# Designing a minibinder against an 8-oxo-dGTP diphosphatase

The target is an 8-oxo-dGTP diphosphatase from an Acholeplasmataceae bacterium. All structures and outcomes here are computed, not measured.

Target sequence: MYKYTLCFIKRDNQVLMINRNKSPWMGCWNGLGGKIEDGENPTQCIKRELVEEANIDESFYDLKFKGIVTWNQEEFGFDGGLYLYIAELKKEINFFYPLKTREGILDFKEIDWVVSNDNYGTSHNIKYFLPYALKSDILREYNCYFEKNILKKVDVKLIAEDYFEKISY

Starting binder: MEKIGEEEKYTLDDGSTVTANFYRDEDDGRIFLYVTIDLDTQDVDADELNEVFDKIYERFKKAVEKER

In silico complex, binder last:
Amino acid sequence: MYKYTLCFIKRDNQVLMINRNKSPWMGCWNGLGGKIEDGENPTQCIKRELVEEANIDESFYDLKFKGIVTWNQEEFGFDGGLYLYIAELKKEINFFYPLKTREGILDFKEIDWVVSNDNYGTSHNIKYFLPYALKSDILREYNCYFEKNILKKVDVKLIAEDYFEKISY
Amino acid sequence: MEKIGEEEKYTLDDGSTVTANFYRDEDDGRIFLYVTIDLDTQDVDADELNEVFDKIYERFKKAVEKER
């Protein structure tokens, strides 16, 4: 079982991102999410994190599991991976962005900006999974291979549809 | 697993390659798609990559339709 969750809340051509104000990811835009706590499944985890980080409860979105992202980076441990979600908004959000929070800064970012090569403000692996996760419900594993923190290879494979049942009990 | 057809390989403008292979599970007949992106630089264009994925996925759908 992987230890992390990641979610991108989609609004039109934008996704909600957070620039966290604490290490280890200070100064870098990423999706919302975090570590899975004892006694919760990945779906429960991401729903909790969306409330904690963005004050957005599950009445605002339809949540879709999209697969897993894994990595071999020794600095993160050998069982590195996360459960990937897309949340599609179904209600208006009554906050103005960018929004300062205790966790960092929230802002809706254009998807084209998030995946562009000129963008040094996001994790470089996002462009290899986010566009596909946004347009497809087919579950995939994105295995990211790094050498000295430089992404060198992404292996993409399909995963079983019943995997979602295992993580959403 | 039994490999289906030939390996497909695409070279992107930056020199990176995308390699696709299709397999059939001998036990249940399901078709699997494995894609490897070998990065030559960090400057892969996302639109170019998406177009390659679309081509690969369309062939995957045809393979699934044909075999099942």
């Amino acid at each position: 079982m992987y230890k992390y969750t990641l979610c991108f809340i989609k609004r039109d051509n934008q996704v909600l991102m957070i620039n966290r104000n604490k290490s280890p990811w200070m100064g870098c835009w990423n999706g919302l999410g975090g570590k899975i706590e004892d006694g919760e499944n990945p779906t429960q985890c991401i729903k909790r994190e969306l409330v904690e980080e963005a004050n957005i409860d599950e009445s605002f979105y339809d949540l879709k599991f999209k697969g897993i992202v894994t990595w071999n980076q020794e600095e993160f441990g050998f069982d590195g991976g996360l459960y990937l979600y897309i949340a599609e908004l179904k209600k208006e959000i009554n906050f103005f962005y960018p929004l300062k929070t205790r966790e960092g800064i929230l802002d809706f970012k254009e998807i084209d900006w998030v995946v562009s090569n000129d963008n040094y403000g996001t994790s470089h692996n996002i462009k290899y999974f986010l566009p596909y996760a946004l347009k497809s419900d087919i579950l995939r594993e994105y295995n990211c291979y790094f050498e000295k923190n430089i992404l060198k290879k992404v292996d993409v494979k399909l995963i079983a549809e019943d995997y979602f049942e295992k993580i959403s009990y | 697993m039994e490999k289906i057809g030939e390996e497909e390989k695409y070279t992107l403008d930056d020199g990176s390659t995308v390699t696709a292979n299709f397999y059939r599970d001998e036990d249940d007949g399901r078709i699997f798609l494995y894609v490897t992106i070998d990065l030559d630089t960090q400057d892969v264009d996302a639109d170019e990559l998406n177009e390659v994925f679309d081509k690969i996925y369309e062939r995957f759908k045809k393979a699934v339709e044909k075999e099942r």

The 68-residue binder lays its third strand alongside a target strand, with binder Val35, Ile37 and Leu39 making backbone hydrogen bonds to target Val156, Val154 and Lys152. The following binder loop reaches target Asn117 and Lys127, and the binder's helix rests against target Val115, Tyr128, Tyr132, Lys135, Ile138 and Leu158.

Each trial is compared with the parent sequence, the best design up to that point. All changes are in the binder, and residues with three-digit numbers always belong to the target.

## Trial 1: V44Y

The binder's loop residue Val44 packs against target Tyr128, while its backbone hydrogen-bonds to Asn117 and Lys127. How does tyrosine fare here?

Prediction: The variant ranks much lower, with no reliable binding mode. A large ring may crowd this close-fitting loop.

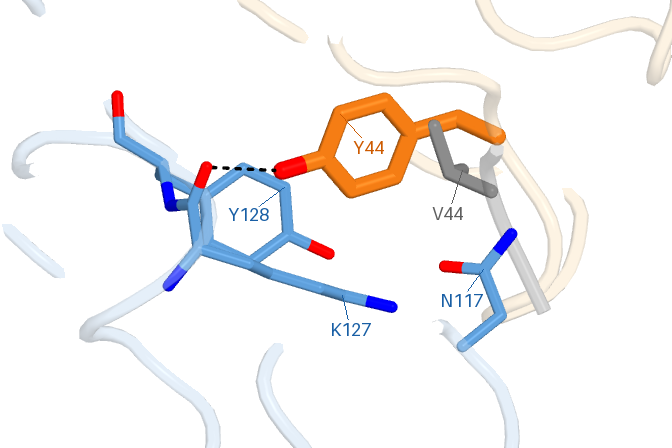
V44Y near Asn117, Lys127 and Tyr128, with the old side chain gray, the new one orange and target residues blue. Only one of the repeated predictions is pictured each time, with dashes for its possible hydrogen bonds; the text goes by what most predictions agree on, which may be fewer bonds.

## Trial 2: T36V/L39N/D45E

On the binder's strand, Thr36 contacts Lys153 and hydrogen-bonds to Asp155, and Leu39 lies against Tyr128, Leu151 and Lys152. Its loop residue Asp45 only grazes Asn117. What follows from changing all three?

Prediction: The combination is predicted to be very harmful, leaving the complex uncertain. Removing the threonine hydroxyl and putting an amide in a hydrophobic spot could each contribute.

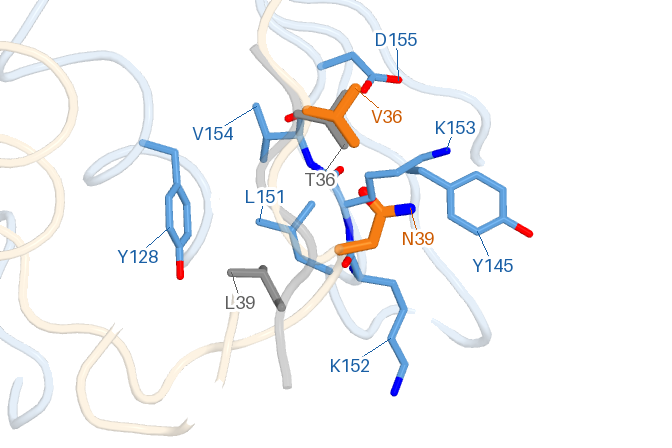
L39N and T36V, overlaid on the parent pose, near Tyr128, Leu151 and Asp155.

## Trial 3: L39Y

Binder Leu39 sits among Tyr128, Leu151 and Lys152. What does an aromatic side chain do there?

Prediction: The design ranks far lower and cannot be placed with confidence. The space probably suits a compact aliphatic group better than a ring.

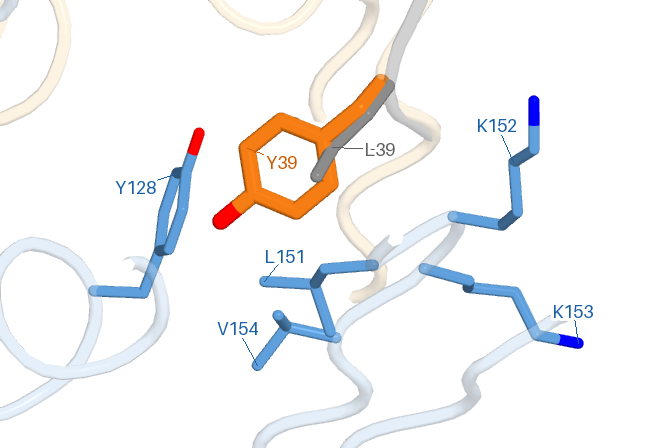
L39Y, overlaid on the parent pose, near Tyr128, Leu151 and Lys152.

## Trial 4: Y34D/F53N/F60R

Binder Tyr34, on the strand, touches Lys157. On its helix, Phe53 meets Tyr132 and Val156, and Phe60 meets Leu158. How do polar replacements compare?

Prediction: They rank much lower, and no dependable pose emerges. Lost aromatic packing is a plausible cause, though the individual effects are unknown.

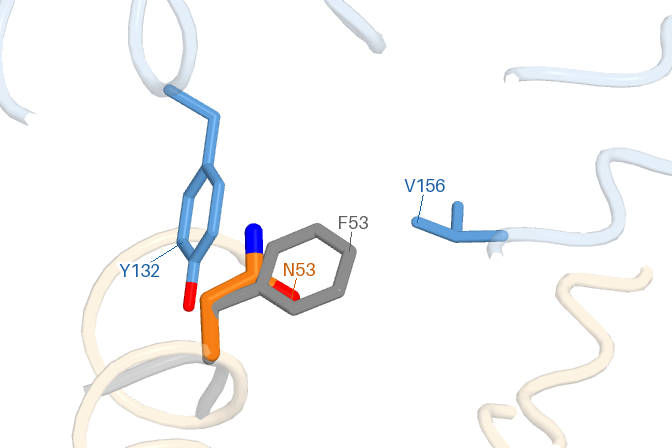
F53N, overlaid on the parent pose, beside Tyr132 and Val156.

## Trial 5: I37F/D38Q/N50Y

The binder's strand residue Ile37 packs against Val154. Its neighbor Asp38 brushes Lys152 and Lys153, and helix residue Asn50 brushes Pro131 and Lys135. What is the effect of larger side chains?

Prediction: The set is predicted to be harmful. Binder Phe37 additionally reaches Tyr128, Tyr132 and Val156, Gln38 meets Lys153, and Tyr50 meets Val115 and Pro131. However, binder Gln42 loses its backbone bond to Lys127, so the added bulk may disturb the loop.

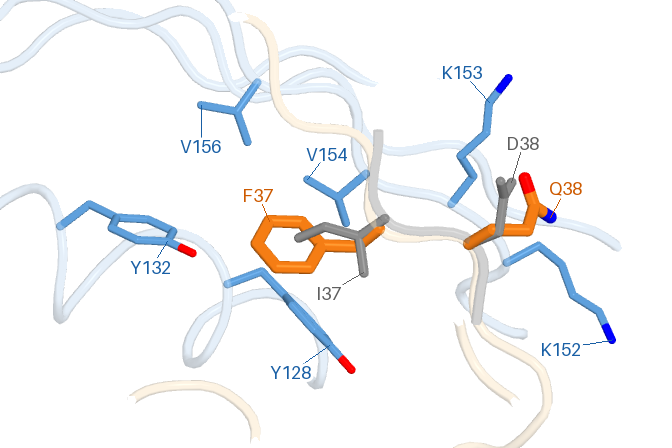
I37F and D38Q near Tyr128, Tyr132, Lys153 and Val154.

## Trial 6: F22L

Phe22, on the binder's second strand, has no consistent contact with the target. Does leucine make a difference?

Prediction: The variant ranks much higher and becomes the parent sequence. Leu22 makes no lasting target contact either, so contacts do not explain the gain. Better packing within the binder is one possibility.

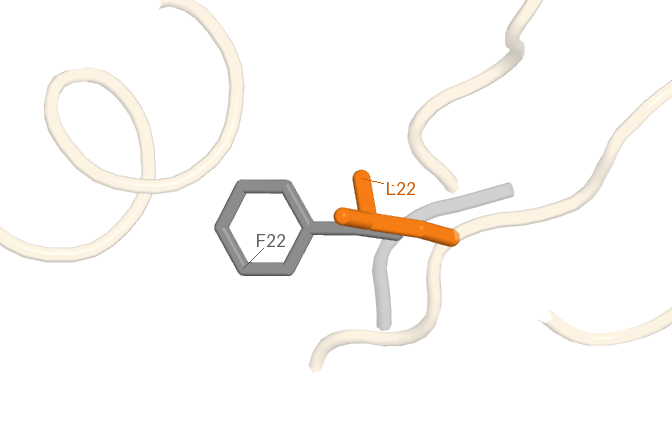
F22L, with no target residue close enough to draw.

## Trial 7: I37V/V44L/Y57I

In the binder, Ile37 touches Val154, Val44 touches Tyr128, and helix residue Tyr57 lies against Ile138 and Leu158. How does this hydrophobic reshuffle fare?

Prediction: It is predicted to be strongly harmful, with no trustworthy pose. Side-chain shape seems to matter as well as hydrophobicity, but no single change can be blamed.

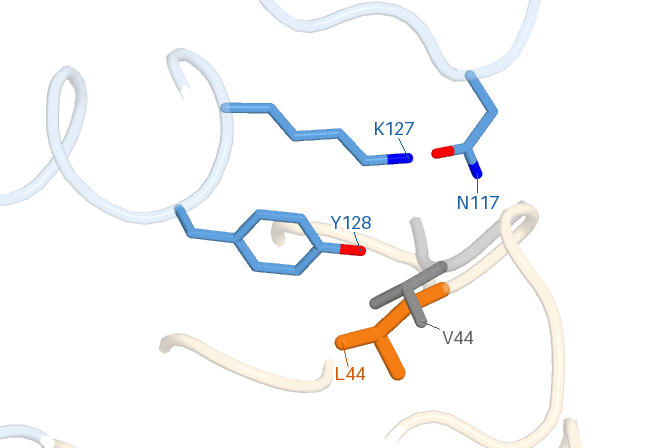
V44L near Asn117, Lys127 and Tyr128.

## Trial 8: I37V

Binder Ile37 both pairs with and packs against target Val154. What happens when it alone loses a methyl group?

Prediction: The design ranks lower. Val37 keeps the backbone bond but loses the packing, and binder Phe53 parts from Val156, suggesting an underfilled interface. The milder drop implies that V44L, Y57I or both added to the previous trial's loss.

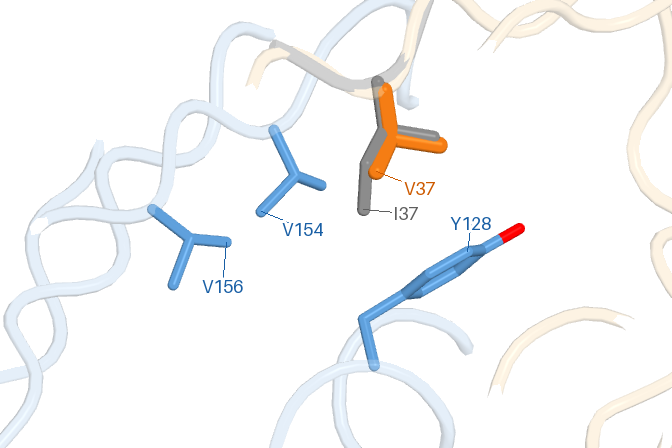
I37V near Tyr128, Val154 and Val156.

## Trial 9: R30L/A46M/F53Y

The binder's strand residue Arg30 hardly reaches Ala160. On its helix, Ala46 touches Val115, and Phe53 now touches Arg140 and Val156. Where does this trio rank?

Prediction: It ranks below the parent sequence. Binder Leu30 has no steady partner, Met46 meets Lys127 and Tyr128, and Tyr53 meets Tyr132. Binder Leu33 gains a backbone bond to Leu158, but its loop loses Asp43's bond to Asn117 and Val44's contacts with Lys127 and Tyr128. Methionine may be displacing the loop.

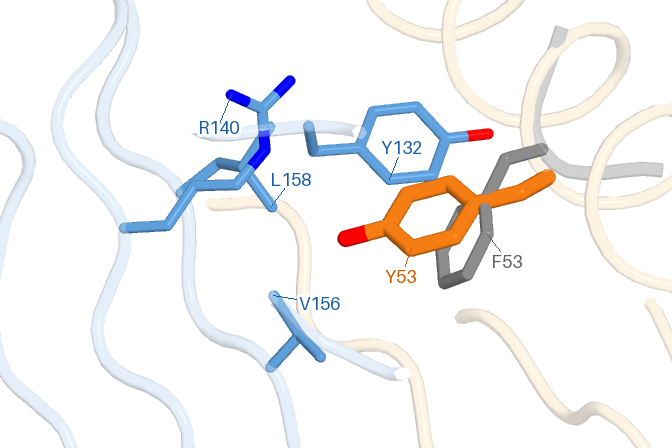
F53Y near Tyr132, Arg140 and Val156.

## Trial 10: Q42L

The binder's loop residue Gln42 hydrogen-bonds to Leu151's backbone through its side chain, and to Lys127 through its own backbone. How does leucine compare?

Prediction: The change is predicted to be harmful. The Lys127 bond survives, but leucine has no amide to bond with Leu151, which likely explains the drop.

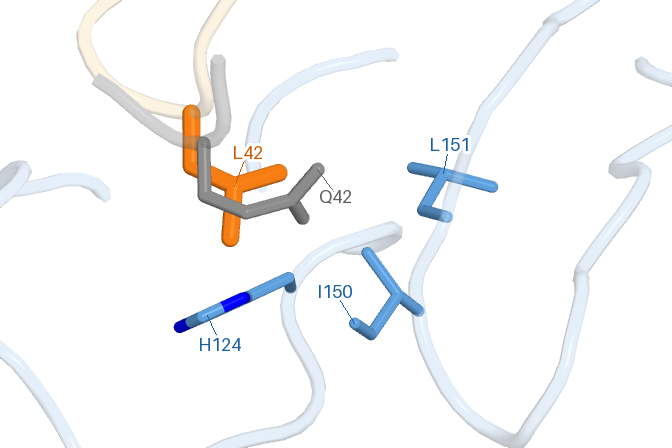
Q42L near His124, Ile150 and Leu151.

## Trial 11: Q42I

Binder Gln42 again starts out bonded to Leu151 and Lys127. What about isoleucine, which branches closer to the backbone?

Prediction: This variant ranks far lower. Ile42 keeps the Lys127 bond and touches Tyr120, and binder Leu33 gains a backbone bond to Leu158. Yet the Leu151 bond disappears, as does binder Val44's bond to Asn117. Branching may strain the loop on top of the lost amide.

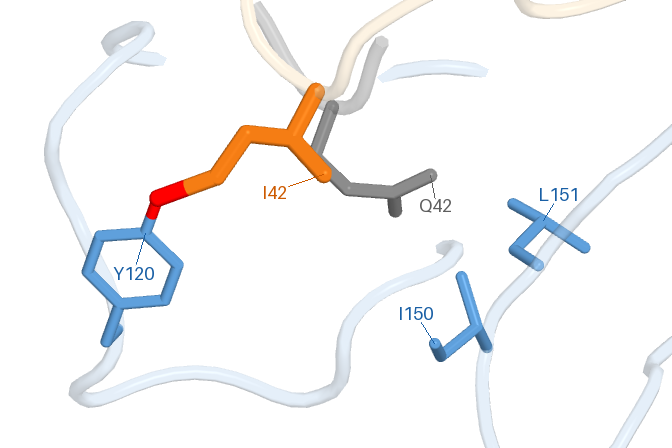
Q42I near Tyr120, Ile150 and Leu151.

## Trial 12: D38E/L39F/F60V

Binder Asp38 grazes Lys152 and Lys153, Leu39 nestles against Tyr128, Leu151 and Lys152, and Phe60 covers Leu158. What comes of replacing them together?

Prediction: The design ranks much lower, without a credible pose. Phe39 may crowd its site, as suspected for tyrosine, although the other changes could contribute.

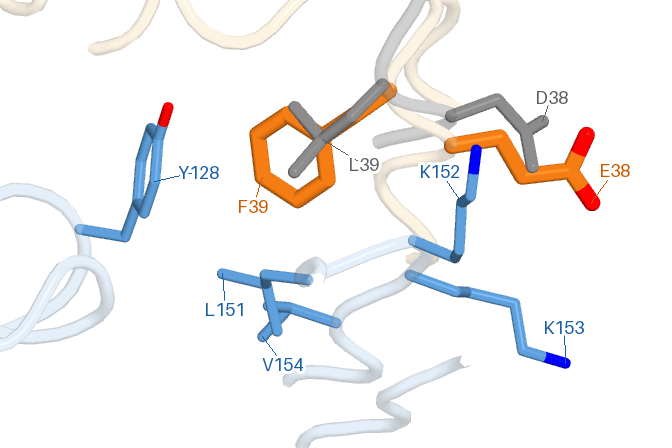
L39F and D38E near Tyr128, Leu151, Lys152 and Lys153.

## Trial 13: L33I/L39I/N50E

On the binder's strand, Leu33 touches Leu158, and Leu39 touches Tyr128, Leu151 and Lys152. Its helix residue Asn50 skims Tyr132 and Lys135. How do two isoleucines and a glutamate fare?

Prediction: Together they are predicted to be helpful, and all three enter the parent sequence. Binder Ile33 keeps its contact, Ile39 adds Lys153, and Glu50 packs against Tyr132 and forms a salt bridge with Lys135. Binder Ile37 also gains Tyr128 and Tyr57 gains Arg140, while Gln42 loses its Lys127 bond. Snugger packing and charge pairing may both help, but neither is isolated.

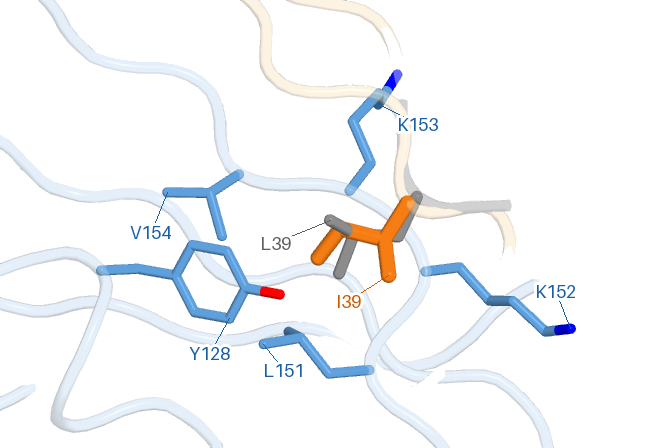
L39I among Tyr128, Leu151, Lys152 and Lys153.

## Trial 14: I39T

Binder Ile39 contacts Tyr128, Leu151, Lys152 and Lys153. What happens with threonine, similarly branched but smaller and polar?

Prediction: The change is predicted to be very harmful. Thr39 retains only Lys152, binder Gln42 loses its Leu151 bond, and Tyr57 packs less against Arg140. New contacts, including a salt bridge from binder Asp40 to Lys152, apparently cannot replace the hydrophobic filling.

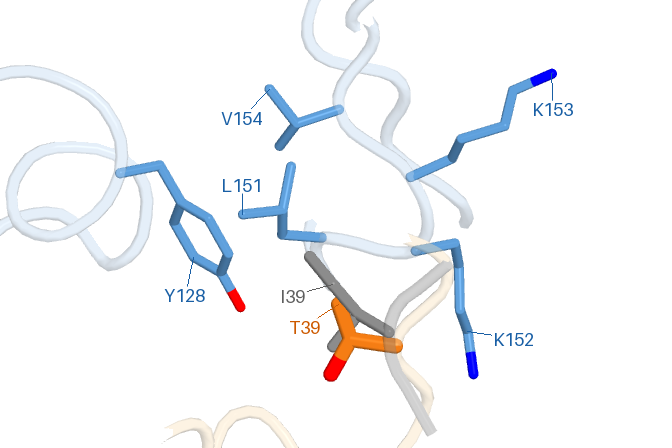
I39T near Tyr128, Leu151 and Lys152.

## Trial 15: A46E/L49A/E50D

Along the binder's helix, Ala46 touches Val115, Leu49 touches Tyr128, and Glu50 contacts Tyr132 and pairs with Lys135. What is the result of changing this face?

Prediction: The variant ranks much lower and adopts a different pose. Binder Glu46 pairs with target Lys22, Asp50 pairs with Lys100, and Ala49 only skims target Asn21 and Met26. The changes probably undo the fit to the original site.

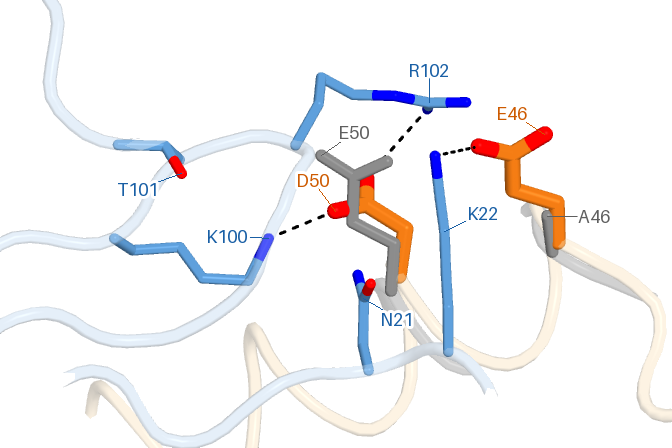
E50D and A46E near target Lys22, Lys100 and Arg102, with the parent binder overlaid on the variant's pose.

## Trial 16: E50R

Binder Glu50 lies against Tyr132 and forms a salt bridge with Lys135. What does reversing its charge do?

Prediction: The reversal ranks far lower. Arg50 still touches Tyr132 but puts a positive charge beside Lys135, so repulsion likely replaces attraction.

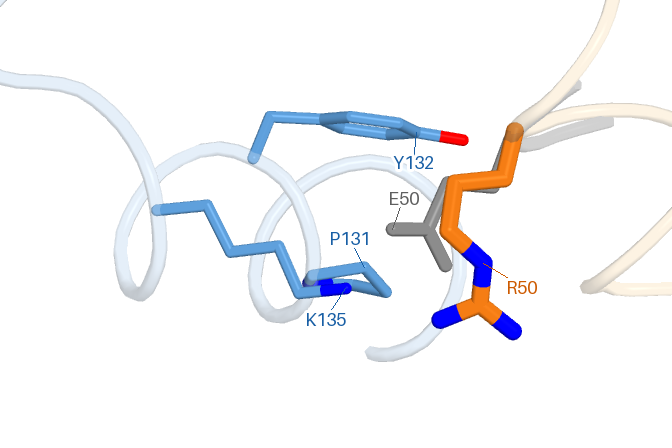
E50R near Pro131, Tyr132 and Lys135.

## Trial 17: I33W/I39Q/F60I

Binder Ile33 and Phe60 both contact Leu158, while Ile39 sits against Tyr128 and Leu151 to Lys153. How does this combination compare?

Prediction: It is predicted to be strongly harmful, and the binding mode is unresolved. A polar residue at binder position 39 is suspect, given the threonine result, but altered packing around Leu158 may also count.

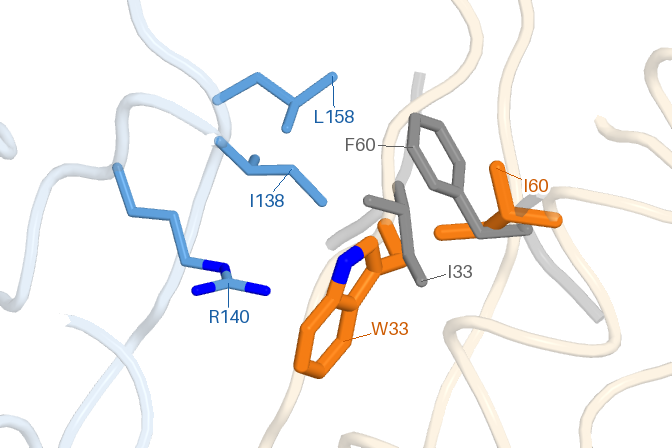
I33W and F60I, overlaid on the parent pose, near Ile138, Arg140 and Leu158.

## Trial 18: D43K

The binder's loop residue Asp43 hydrogen-bonds to Asn117 through its backbone. Does the side chain matter?

Prediction: With lysine, the design ranks much lower and has no reliable pose. A backbone contact alone does not explain this. Aspartate may shape the loop, or its charge may suit this lysine-rich surface.

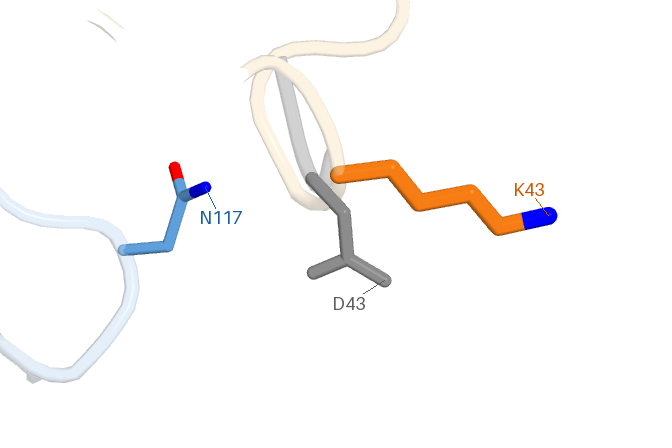
D43K, overlaid on the parent pose, beside Asn117.

## Trial 19: Y57R

Binder Tyr57 packs against Ile138 and Arg140 and hydrogen-bonds to the latter. How does arginine fare?

Prediction: It ranks far below the parent sequence. Arg57 holds no steady target contact, probably because it lacks the ring and is repelled by Arg140.

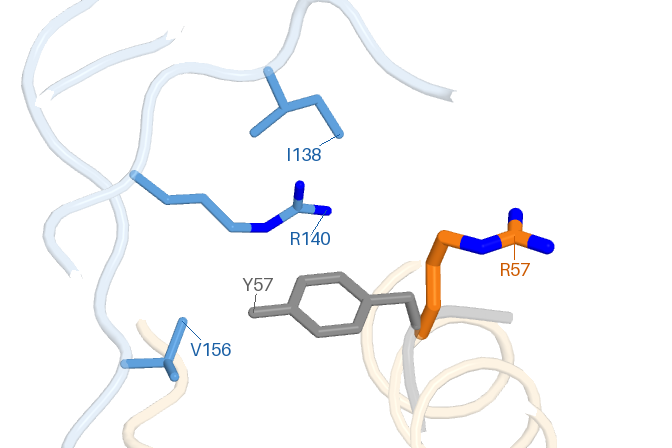
Y57R near Ile138, Arg140 and Val156.

## The best design

The best design, from trial 13, carries F22L/L33I/L39I/N50E. It ranks much higher than the start and has a confidently predicted interface.

Final sequence: MEKIGEEEKYTLDDGSTVTANLYRDEDDGRIFIYVTIDIDTQDVDADELEEVFDKIYERFKKAVEKER

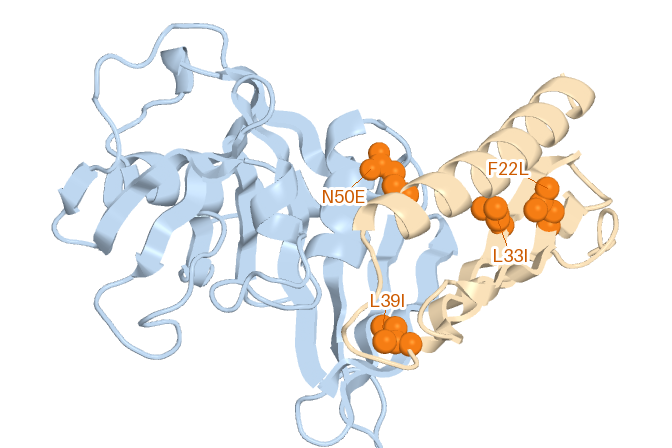
The final complex, with the target pale blue, the binder pale orange and side chains that differ from the start as orange spheres.

## What this target wants from a binder

The predictions favor a binder strand paired with target Lys152, Val154 and Val156. Binder position 39 suits leucine or isoleucine against Tyr128 and Leu151, and every variant with an aromatic or polar residue there ranks much lower. At binder position 37, isoleucine is preferred over valine.

In the binder's loop, the predictions favor Gln42 for its bond to Leu151, along with Asp43 and a compact Val44. Leucine or isoleucine at 42, lysine at 43 and tyrosine at 44 are best avoided.

On the binder's helix, they favor Glu50 facing Lys135 and Tyr57 facing Ile138 and Arg140, with arginine disfavored at both positions. Ala46, Leu49, Phe53 and Phe60 also appear worth keeping, though they are only changed in combinations. Finally, leucine is strongly favored over phenylalanine at binder position 22, so residues outside the interface deserve attention too.